# Design review of a minibinder for an Aspergillus DUF7587 domain-containing protein

This site asks a binder to handle greasy side chains, exposed backbone and charges of both signs within one small area. On the target, a DUF7587 domain-containing protein from Aspergillus, a helix bearing a tyrosine and several acidic residues lies beside a strand that runs from an arginine into a hydrophobic tail.

Target sequence: MLNSQGSLVRFRNTQSQRQLFAKLPQLPRQFFRCQHDGSFTSFGPREGFESGGHCDTSLSYWLNRGNILEHIDWDRRPLEPLPFISVFDNEDDVYDLAGHHQDLRRSGIIIAKINTSTLERAFLQINFEDRTVQLPVWTNNECATFISTDALREHLEVPEWIGQRSEWFALDYIPASMIERAVQVVIL

Starting binder, 68 residues: MNRPDQILATVEPADPEDPRLFAVILYVNGELHEFLAYYDPETDEVEVVEEGEDAEKVREVVRLVLGQ

This is the structural model for those sequences.
């Protein structure tokens, strides 16, 4: 039973399921994350990344337009930690973000490379604004779950101008097994 | 707009079979530039694989991150 935690639906390669992925980007070979000491997400080399929030009560509560927009705003401090962990599909964007954190005098800036080879297509079945949505996601047997912002725009009515095209979200955590490297950013 | 005089850099092991070899990334004006360098923890010496205009910056980063 997954109603309180969301419903994970296997990808069975039906035509309707393929159509739900048709306009979405391909899974990149790596994700990249920029983290700093002030991030709500915690990082440890043995624990991986763990969000400050939780998806254990209701995915429909967390996967709504307001909560997603609050997380995407990098300069905003949400009222509570959210269960989203921002990752990027290209390295340049994560270095740009690191530069922004440096401009804001944030400390402990790191960049992590996250391997995606264990991820497979799936769906989260959620209730969104009076309808049931099968939200395309990528997941593995460790329950790591990743959602593209294009999937949010296509299926959850997130406006086209919100978020970066290269940005994806991990739900709840990123296991240490997926983290290839995490390195400190230094400034010359 | 970026700060042209600001360089972001990272250092990471380049080869698990060669623990003294490192990949150095310099991020300058929105572009990533990747270099290889050796670092010897016993001598605290850095050897950049390809000498060039950026080699001294690469040595500086390696010393900053790995130096004794």
């Amino acid at each position: 039973m997954l109603n309180s935690q969301g419903s994970l639906v296997r990808f069975r390669n039906t035509q309707s399921q393929r159509q739900l992925f048709a306009k979405l980007p391909q899974l990149p070979r790596q994700f990249f994350r920029c983290q700093h000491d002030g991030s709500f997400t915690s990082f440890g080399p043995r624990e991986g990344f763990e969000s400050g929030g939780h998806c254990d009560t209701s995915l429909s509560y967390w996967l709504n337009r307001g909560n997603i927009l609050e997380h995407i705003d990098w300069d905003r401090r949400p009222l509570e930690p959210l269960p989203f962990i921002s990752v990027f599909d290209n390295e340049d964007d994560v270095y740009d973000l690191a530069g922004h954190h440096q401009d804001l005098r944030r400390s402990g800036i790191i960049i992590a490379k996250i391997n995606t080879s264990t991820l497979e297509r799936a769906f989260l079945q959620i209730n969104f604004e009076d309808r049931t949505v099968q939200l395309p996601v990528w997941t593995n047997n460790e329950c790591a779950t990743f959602i593209s912002t294009d999937a949010l725009r296509e299926h959850l009515e997130v406006p086209e101008w919100i978020g970066q095209r290269s940005e994806w979200f991990a739900l709840d955590y990123i296991p240490a097994s997926m983290i290839e490297r995490a390195v400190q950013v230094v400034i010359l | 707009m970026n700060r042209p005089d600001q360089i972001l850099a990272t250092v990471e092991p380049a080869d698990p079979e060669d623990p003294r070899l490192f990949a150095v990334i310099l991020y300058v004006n929105g572009e990533l530039h990747e270099f290889l360098a050796y670092y010897d923890p016993e001598t605290d010496e850095v050897e950049v694989v390809e000498e060039g205009e950026d080699a001294e910056k690469v040595r500086e980063v390696v010393r900053l991150v790995l130096g004794q």

In the starting design, the binder's first strand pairs with the tail, through backbone hydrogen bonds from Ile7 to target Leu188 and from Ala9 to target Val186. The binder's sheet covers target Tyr95, and its helix meets the side chains of the tail. Every structure and binding effect described here is predicted by computer, not measured. Each step makes one mutation in the binder, starting from the best design so far, and is judged against that design.

Step 1. Methionine 1 to histidine changes the first residue of the binder's opening loop, which has no steady contact with the target. If this mutation were made, binding would probably be improved. His1 only grazes target Asp103, too little contact to explain the gain. The mutation is carried forward.

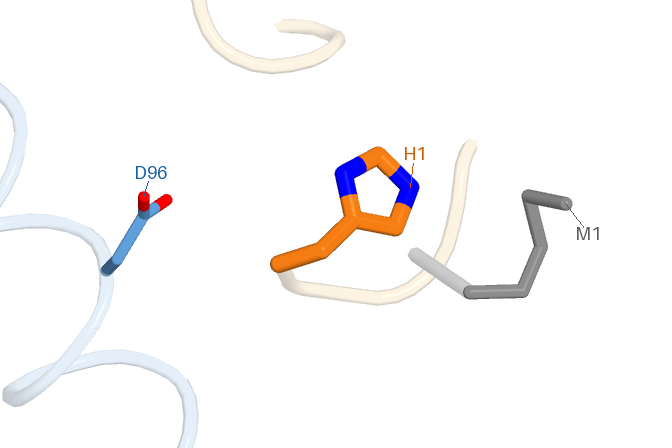
Methionine 1 to histidine near target Asp96, with the old binder laid onto the new pose; in the close-ups the old side chain is gray, the new one orange and target residues blue. Throughout, dashed lines are the polar contacts of just the one model drawn; a bond that most other predictions lack is treated as absent in the text.

Step 2. Leucine 26 to arginine alters a second-strand residue that just brushes target Leu188. As I read the prediction, this is a loss for binding, and Leu26 stays. Arg26 finds no steady partner, and packing is lost between binder Leu8 and target Gly99 and between binder Glu60 and target Leu188. A charge in place of this hydrophobic side chain may unsettle the residues around it.

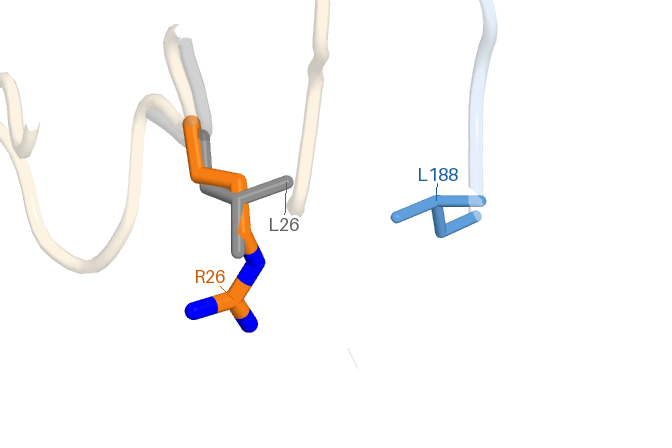
Leucine 26 to arginine, shown with target Leu188.

Step 3. Glutamate 12 to phenylalanine replaces a first-strand residue that forms salt bridges with target Lys113 and Arg181 and also rests against that arginine. The mutation yields a binder predicted to grip the target more firmly, and it is kept. Phe12 lies against Arg181, while the salt bridges disappear, as does the contact of binder Pro13 with Arg181. A flat ring against the arginine may be worth more than ion pairs that must compete with water.

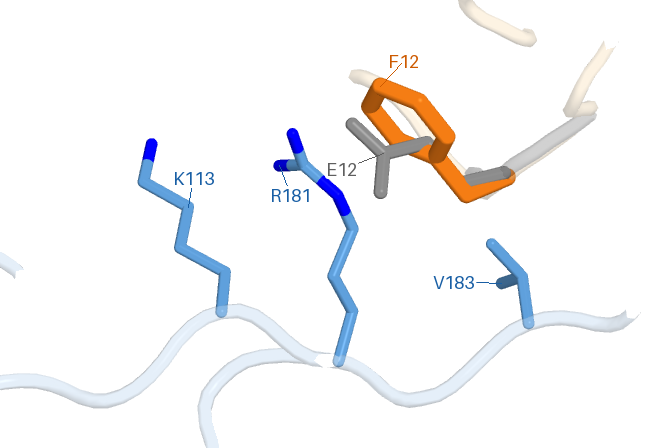
Glutamate 12 to phenylalanine, with target Lys113, Arg181 and Val183.

Step 4. Leucine 32 to lysine changes a third-strand residue that sits against Glu91, Asp92 and Tyr95 of the target helix. The computed effect on binding is a large reduction, so Leu32 stays. Lys32 makes a salt bridge with Glu91 but gives up the leucine's packing. Binder Gln6 gains a hydrogen bond to target Asp103, yet binder Gln6, Leu8 and Leu64 lose contact with target Ile187, Tyr95 and Val186, respectively. The new polar contacts apparently cannot repay the lost nonpolar ones.

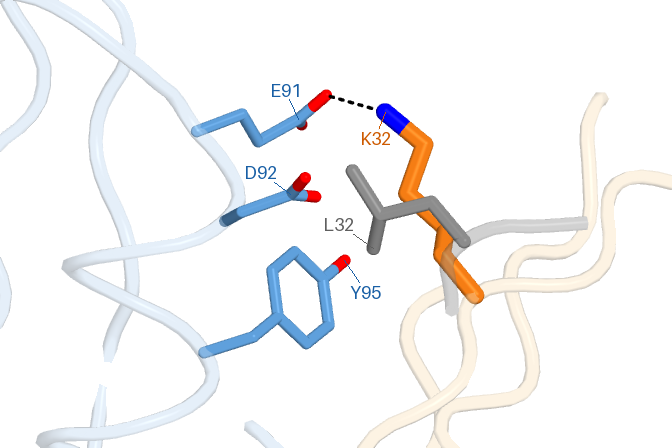
Leucine 32 to lysine, with target Glu91, Asp92 and Tyr95.

Step 5. Glutamate 60 to arginine reverses the charge of a residue in the binder's helix that leans on target Leu188. With this mutation, binding is expected to be severely compromised, and Glu60 is retained. The variant cannot be placed reliably on the target, so there are no new contacts to read. One possibility is that arginine repels binder Lys57, a turn away, and disturbs the surface that receives the tail.

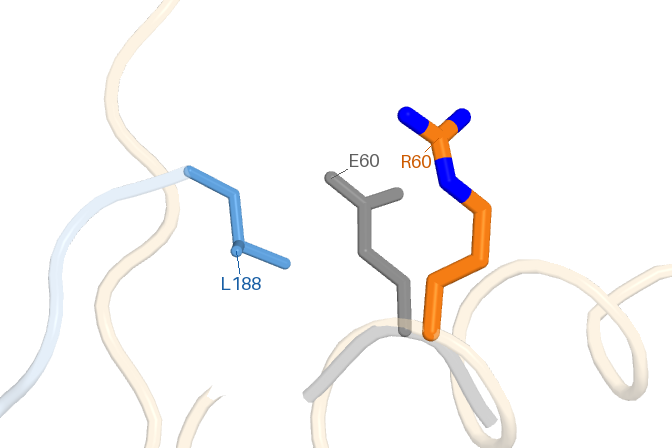
Glutamate 60 to arginine near target Leu188, with the variant laid onto the earlier design's pose.

Step 6. Glutamine 6 to arginine changes a loop residue that rests on target Ile187. To my eye, the predicted result is a non-event for binding, and Gln6 stays. Arg6 keeps the Ile187 contact, lies against target Gly99, hydrogen bonds to its backbone and forms a salt bridge with target Asp103. Binder Tyr27 also reaches target Asp92. The cost of ordering and desolvating a long, charged side chain may cancel these additions.

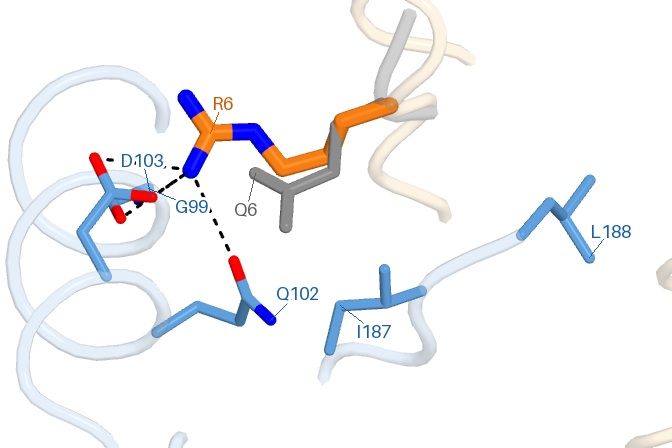
Glutamine 6 to arginine, with target Gly99, Gln102, Asp103, Ile187 and Leu188.

Step 7. Phenylalanine 12 to histidine exchanges the ring lying on target Arg181 for a smaller, more polar one. The resulting binder is modelled to hold the target about as firmly as the best design so far, which keeps Phe12. His12 still lies against Arg181 and adds a hydrogen bond to it. The flat ring that both residues offer seems to matter more than their polarity.

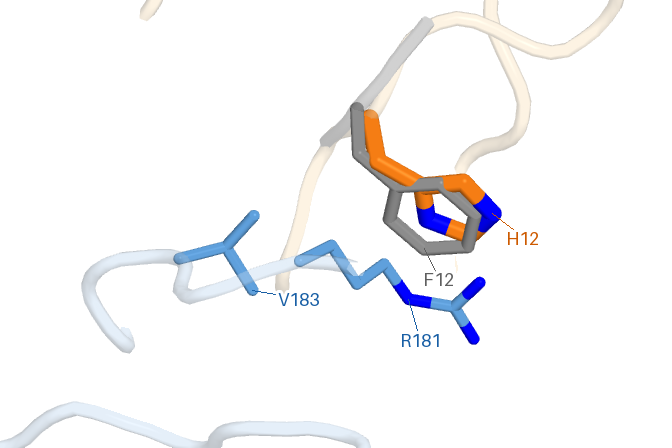
Phenylalanine 12 to histidine, with target Arg181 and Val183.

Step 8. Isoleucine 25 to serine puts a small polar residue where the second strand presses on target Tyr95. Judged against the best design so far, the predicted effect is a steep reduction in binding, and Ile25 stays. No dependable bound arrangement emerges. Serine probably leaves part of the tyrosine ring uncovered, and it also favors a strand less than isoleucine does.

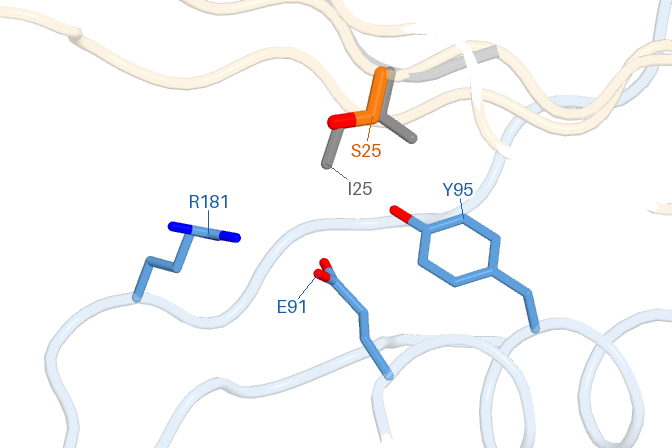
Isoleucine 25 to serine, overlaid on the earlier design's pose, with target Glu91, Tyr95 and Arg181.

Step 9. Histidine 1 to alanine trims a residue that, in the best design so far, only skims target Asp96 and Asp103. If this mutation were made, predicted binding would be essentially untouched, so His1 remains. Ala1 has no lasting contact, while binder Tyr27 picks up target Asp92. Since alanine serves about as well, the gain in step 1 may owe more to removing methionine than to anything histidine touches.

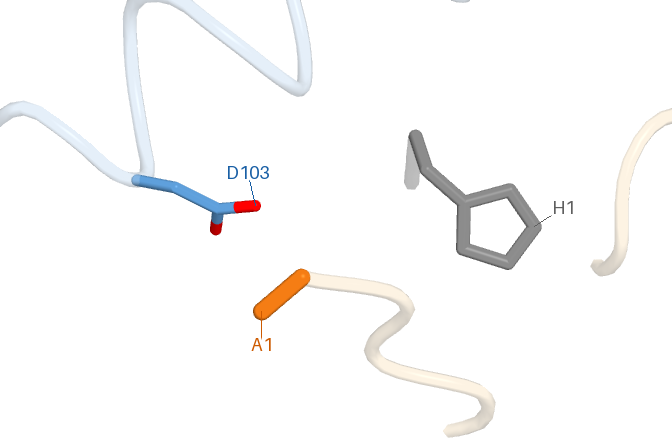
Histidine 1 to alanine near target Asp103, with the old binder laid onto the new pose.

Step 10. Leucine 8 to methionine alters a first-strand residue lodged between Tyr95 and Ala98 of the target helix and Val185 and Ile187 of the tail. I read the computed result as a heavy loss for binding, and Leu8 stays. The model settles on no trustworthy complex. Methionine is also hydrophobic, so the likely difference is shape: a longer, more flexible chain may fill this recess less well than branched leucine.

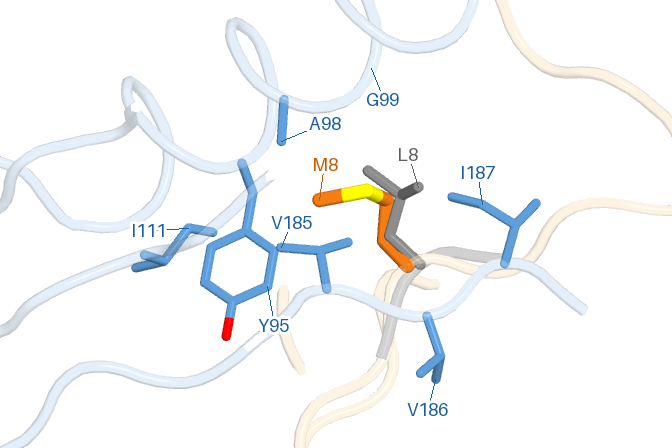
Leucine 8 to methionine, overlaid on the earlier design's pose, among target residues including Tyr95, Ala98, Val185 and Ile187.

Step 11. Lysine 57 to arginine keeps the positive charge on a binder helix residue that lies against target Leu188. This gives a binder expected to grip about as firmly as before, and Lys57 is retained. Arg57 makes only glancing contact with Leu188, and binder Tyr27 gains contact with target Asp92. Close packing from position 57 appears to contribute little.

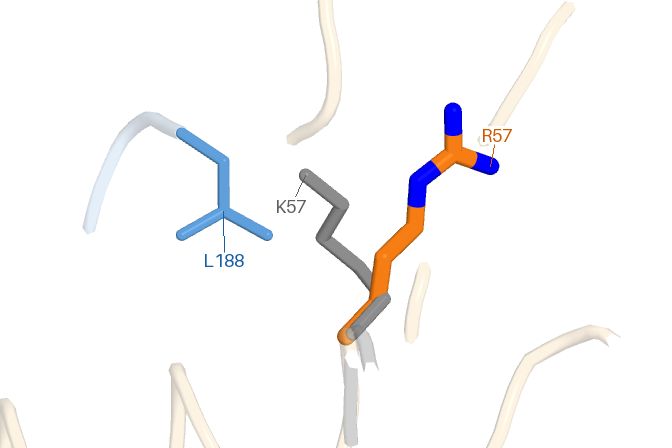
Lysine 57 to arginine, shown with target Leu188.

Step 12. Leucine 64 to isoleucine moves the branch point of a binder helix side chain that touches target Val186. The modelled effect on binding is a sharp reduction, so Leu64 stays. The variant's position on the target is uncertain. Branching next to the backbone suits a helix less well, and it may also crowd neighbors or spoil the fit against the valine.

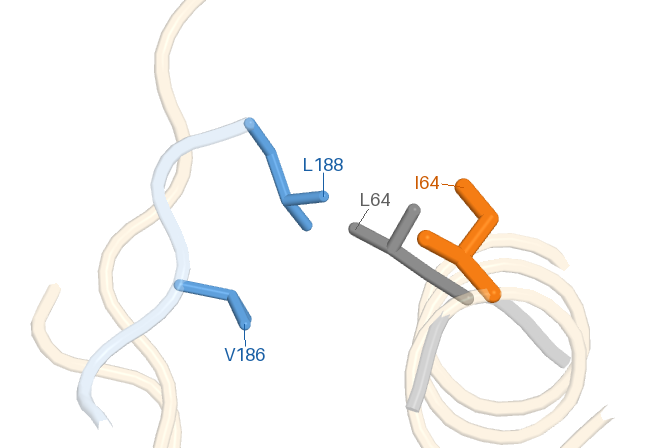
Leucine 64 to isoleucine, overlaid on the earlier design's pose, with target Val186 and Leu188.

Step 13. Threonine 10 to phenylalanine replaces a first-strand residue that hydrogen bonds to target Tyr95 and nestles among that ring and target Val183 and Val185. Were this mutation made, the prediction is that binding would be badly compromised, and Thr10 stays. No reliable complex is obtained. Phenylalanine lacks the hydroxyl and is probably too large for the space, though this step cannot separate the two effects.

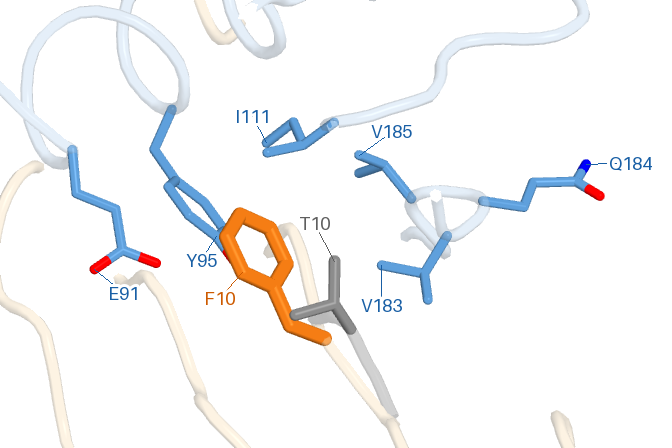
Threonine 10 to phenylalanine, overlaid on the earlier design's pose, among target residues including Tyr95, Val183 and Val185.

Step 14. Alanine 9 to tryptophan enlarges the first-strand residue whose backbone pairs with target Val186. The way I see it, this is a major predicted loss for binding, and Ala9 stays. The variant has no convincing placement. Although the hydrogen bond belongs to the backbone, a bulky side chain could keep the two chains from lining up to form it.

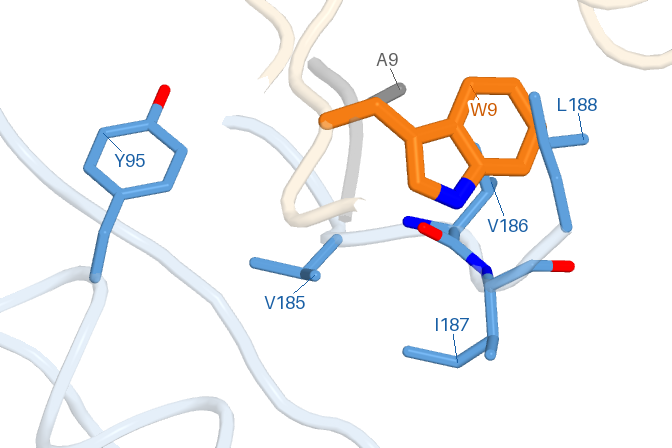
Alanine 9 to tryptophan, overlaid on the earlier design's pose, with target Tyr95 and Val185 through Leu188.

Step 15. Valine 61 to alanine shrinks a binder helix residue in contact with target Leu188. The mutation yields a binder computed to grip more firmly than the best design so far, and it is carried forward. Ala61 still touches Leu188, and binder Ala9 now does too. The smaller side chain plausibly lets the target's leucine settle between helix and strand, and alanine's preference for helices may help.

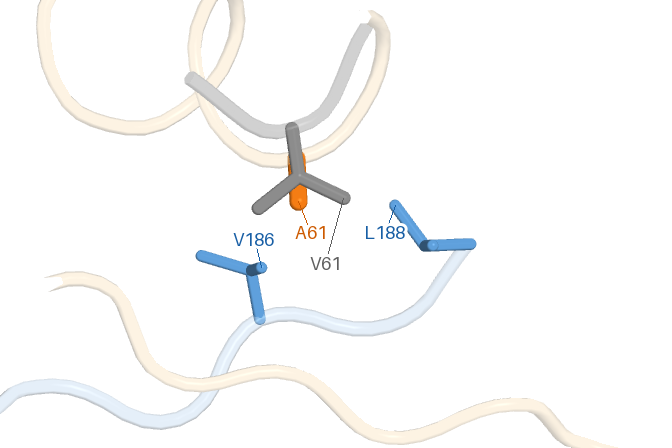
Valine 61 to alanine, with target Val186 and Leu188.

Step 16. Alanine 9 to leucine changes a residue that now touches target Leu188 as well as pairing with target Val186. The predicted effect on binding is a large reduction, and Ala9 is retained. Leu9 makes its backbone hydrogen bond with target Gln184 instead, and its side chain rests on Val186. This suggests that the pairing slips by two residues because leucine, like tryptophan, does not fit the original alignment.

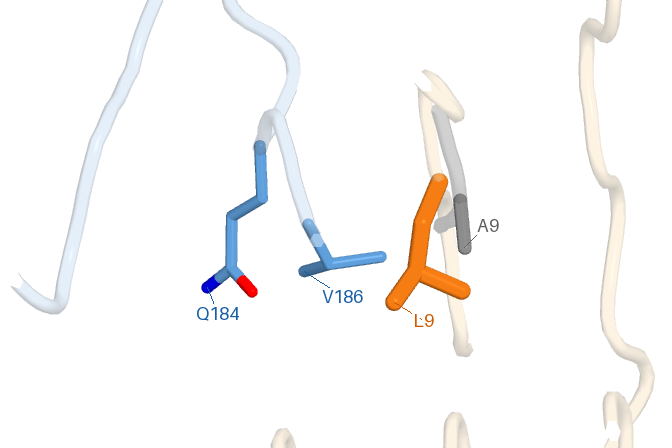
Alanine 9 to leucine near target Gln184 and Val186, with the old binder laid onto the new pose.

Step 17. Phenylalanine 12 to leucine puts an aliphatic side chain in place of the ring, which now contacts both target Arg181 and Val183. If this mutation were made, modelled binding would be greatly compromised, so Phe12 stays. The model offers no secure pose to inspect. With histidine tolerated earlier and leucine disfavored here, the position seems to want a flat aromatic face more than hydrophobicity alone.

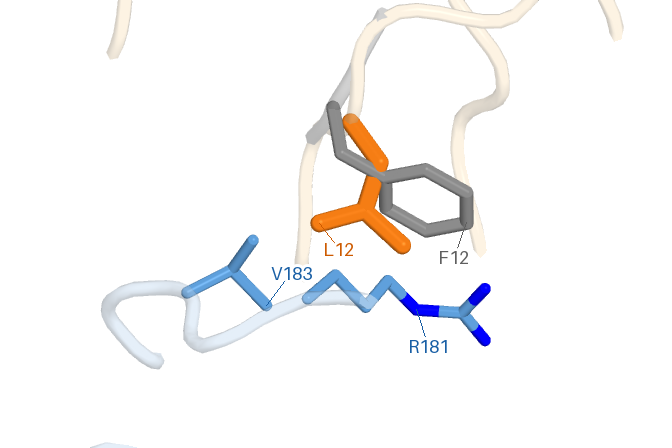
Phenylalanine 12 to leucine, overlaid on the earlier design's pose, with target Arg181 and Val183.

Step 18. Tyrosine 27 to phenylalanine removes the hydroxyl from a second-strand residue that lies over target Tyr95 and Asp96 and hydrogen bonds to the latter. As I see the prediction, this makes little difference to binding, and Tyr27 stays. Phe27 keeps both packing contacts without the hydrogen bond. The ring probably does the work, with water able to satisfy the aspartate about as well as the hydroxyl does.

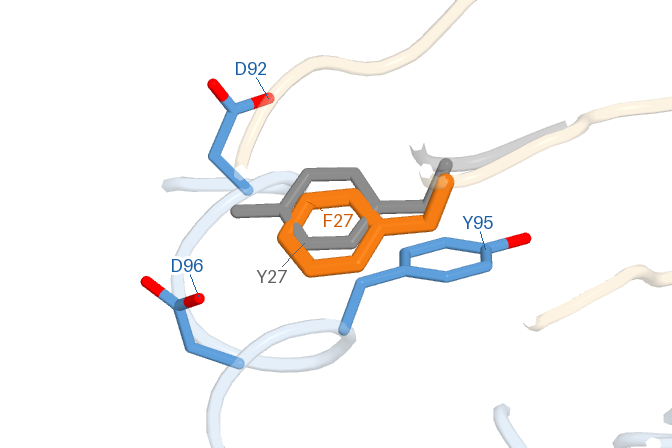
Tyrosine 27 to phenylalanine, with target Asp92, Tyr95 and Asp96.

The best design overall is the one from step 15, combining methionine 1 to histidine, glutamate 12 to phenylalanine and valine 61 to alanine. It is predicted to bind far better than the start, and its interface is modelled with confidence.

Final binder: HNRPDQILATVFPADPEDPRLFAVILYVNGELHEFLAYYDPETDEVEVVEEGEDAEKVREAVRLVLGQ

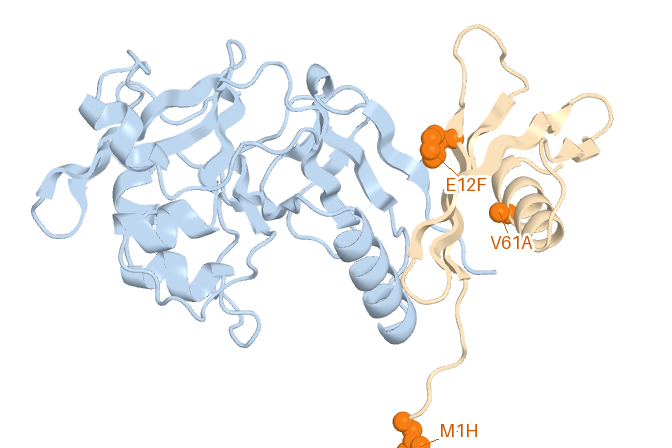
The whole final complex, with the target in pale blue, the binder in pale orange and the side chains that differ from the start as orange spheres.

The predictions favor a binder that pairs a strand with the target's tail and leaves room for the tail's side chains. Binder Ile7 and Ala9 supply the backbone hydrogen bonds, and alanine at both 9 and 61 accommodates target Leu188. Binder Glu60 and either lysine or arginine at 57 flank that leucine, while binder Leu64 and Val65 cover target Val186.

Against the target helix, they favor closely fitted, mostly nonpolar binder residues: Leu8 between helix and tail, the small Thr10 hydrogen bonded to target Tyr95, and Ile25, Leu32 and an aromatic ring at 27 around the same tyrosine. Binder position 12 does best with a flat ring, phenylalanine or histidine, against target Arg181. The opening loop is more forgiving, taking histidine or alanine at 1 and glutamine or arginine at 6.

The predictions argue against bulk at binder positions 9 and 10, positive charge at 26, 32 and 60, serine at 25 and leucine at 12. Even methionine at 8 and isoleucine at 64 are costly, conservative as they look. Neither added salt bridge brings a predicted gain, so on this target the fit of a side chain comes before the pairing of charges.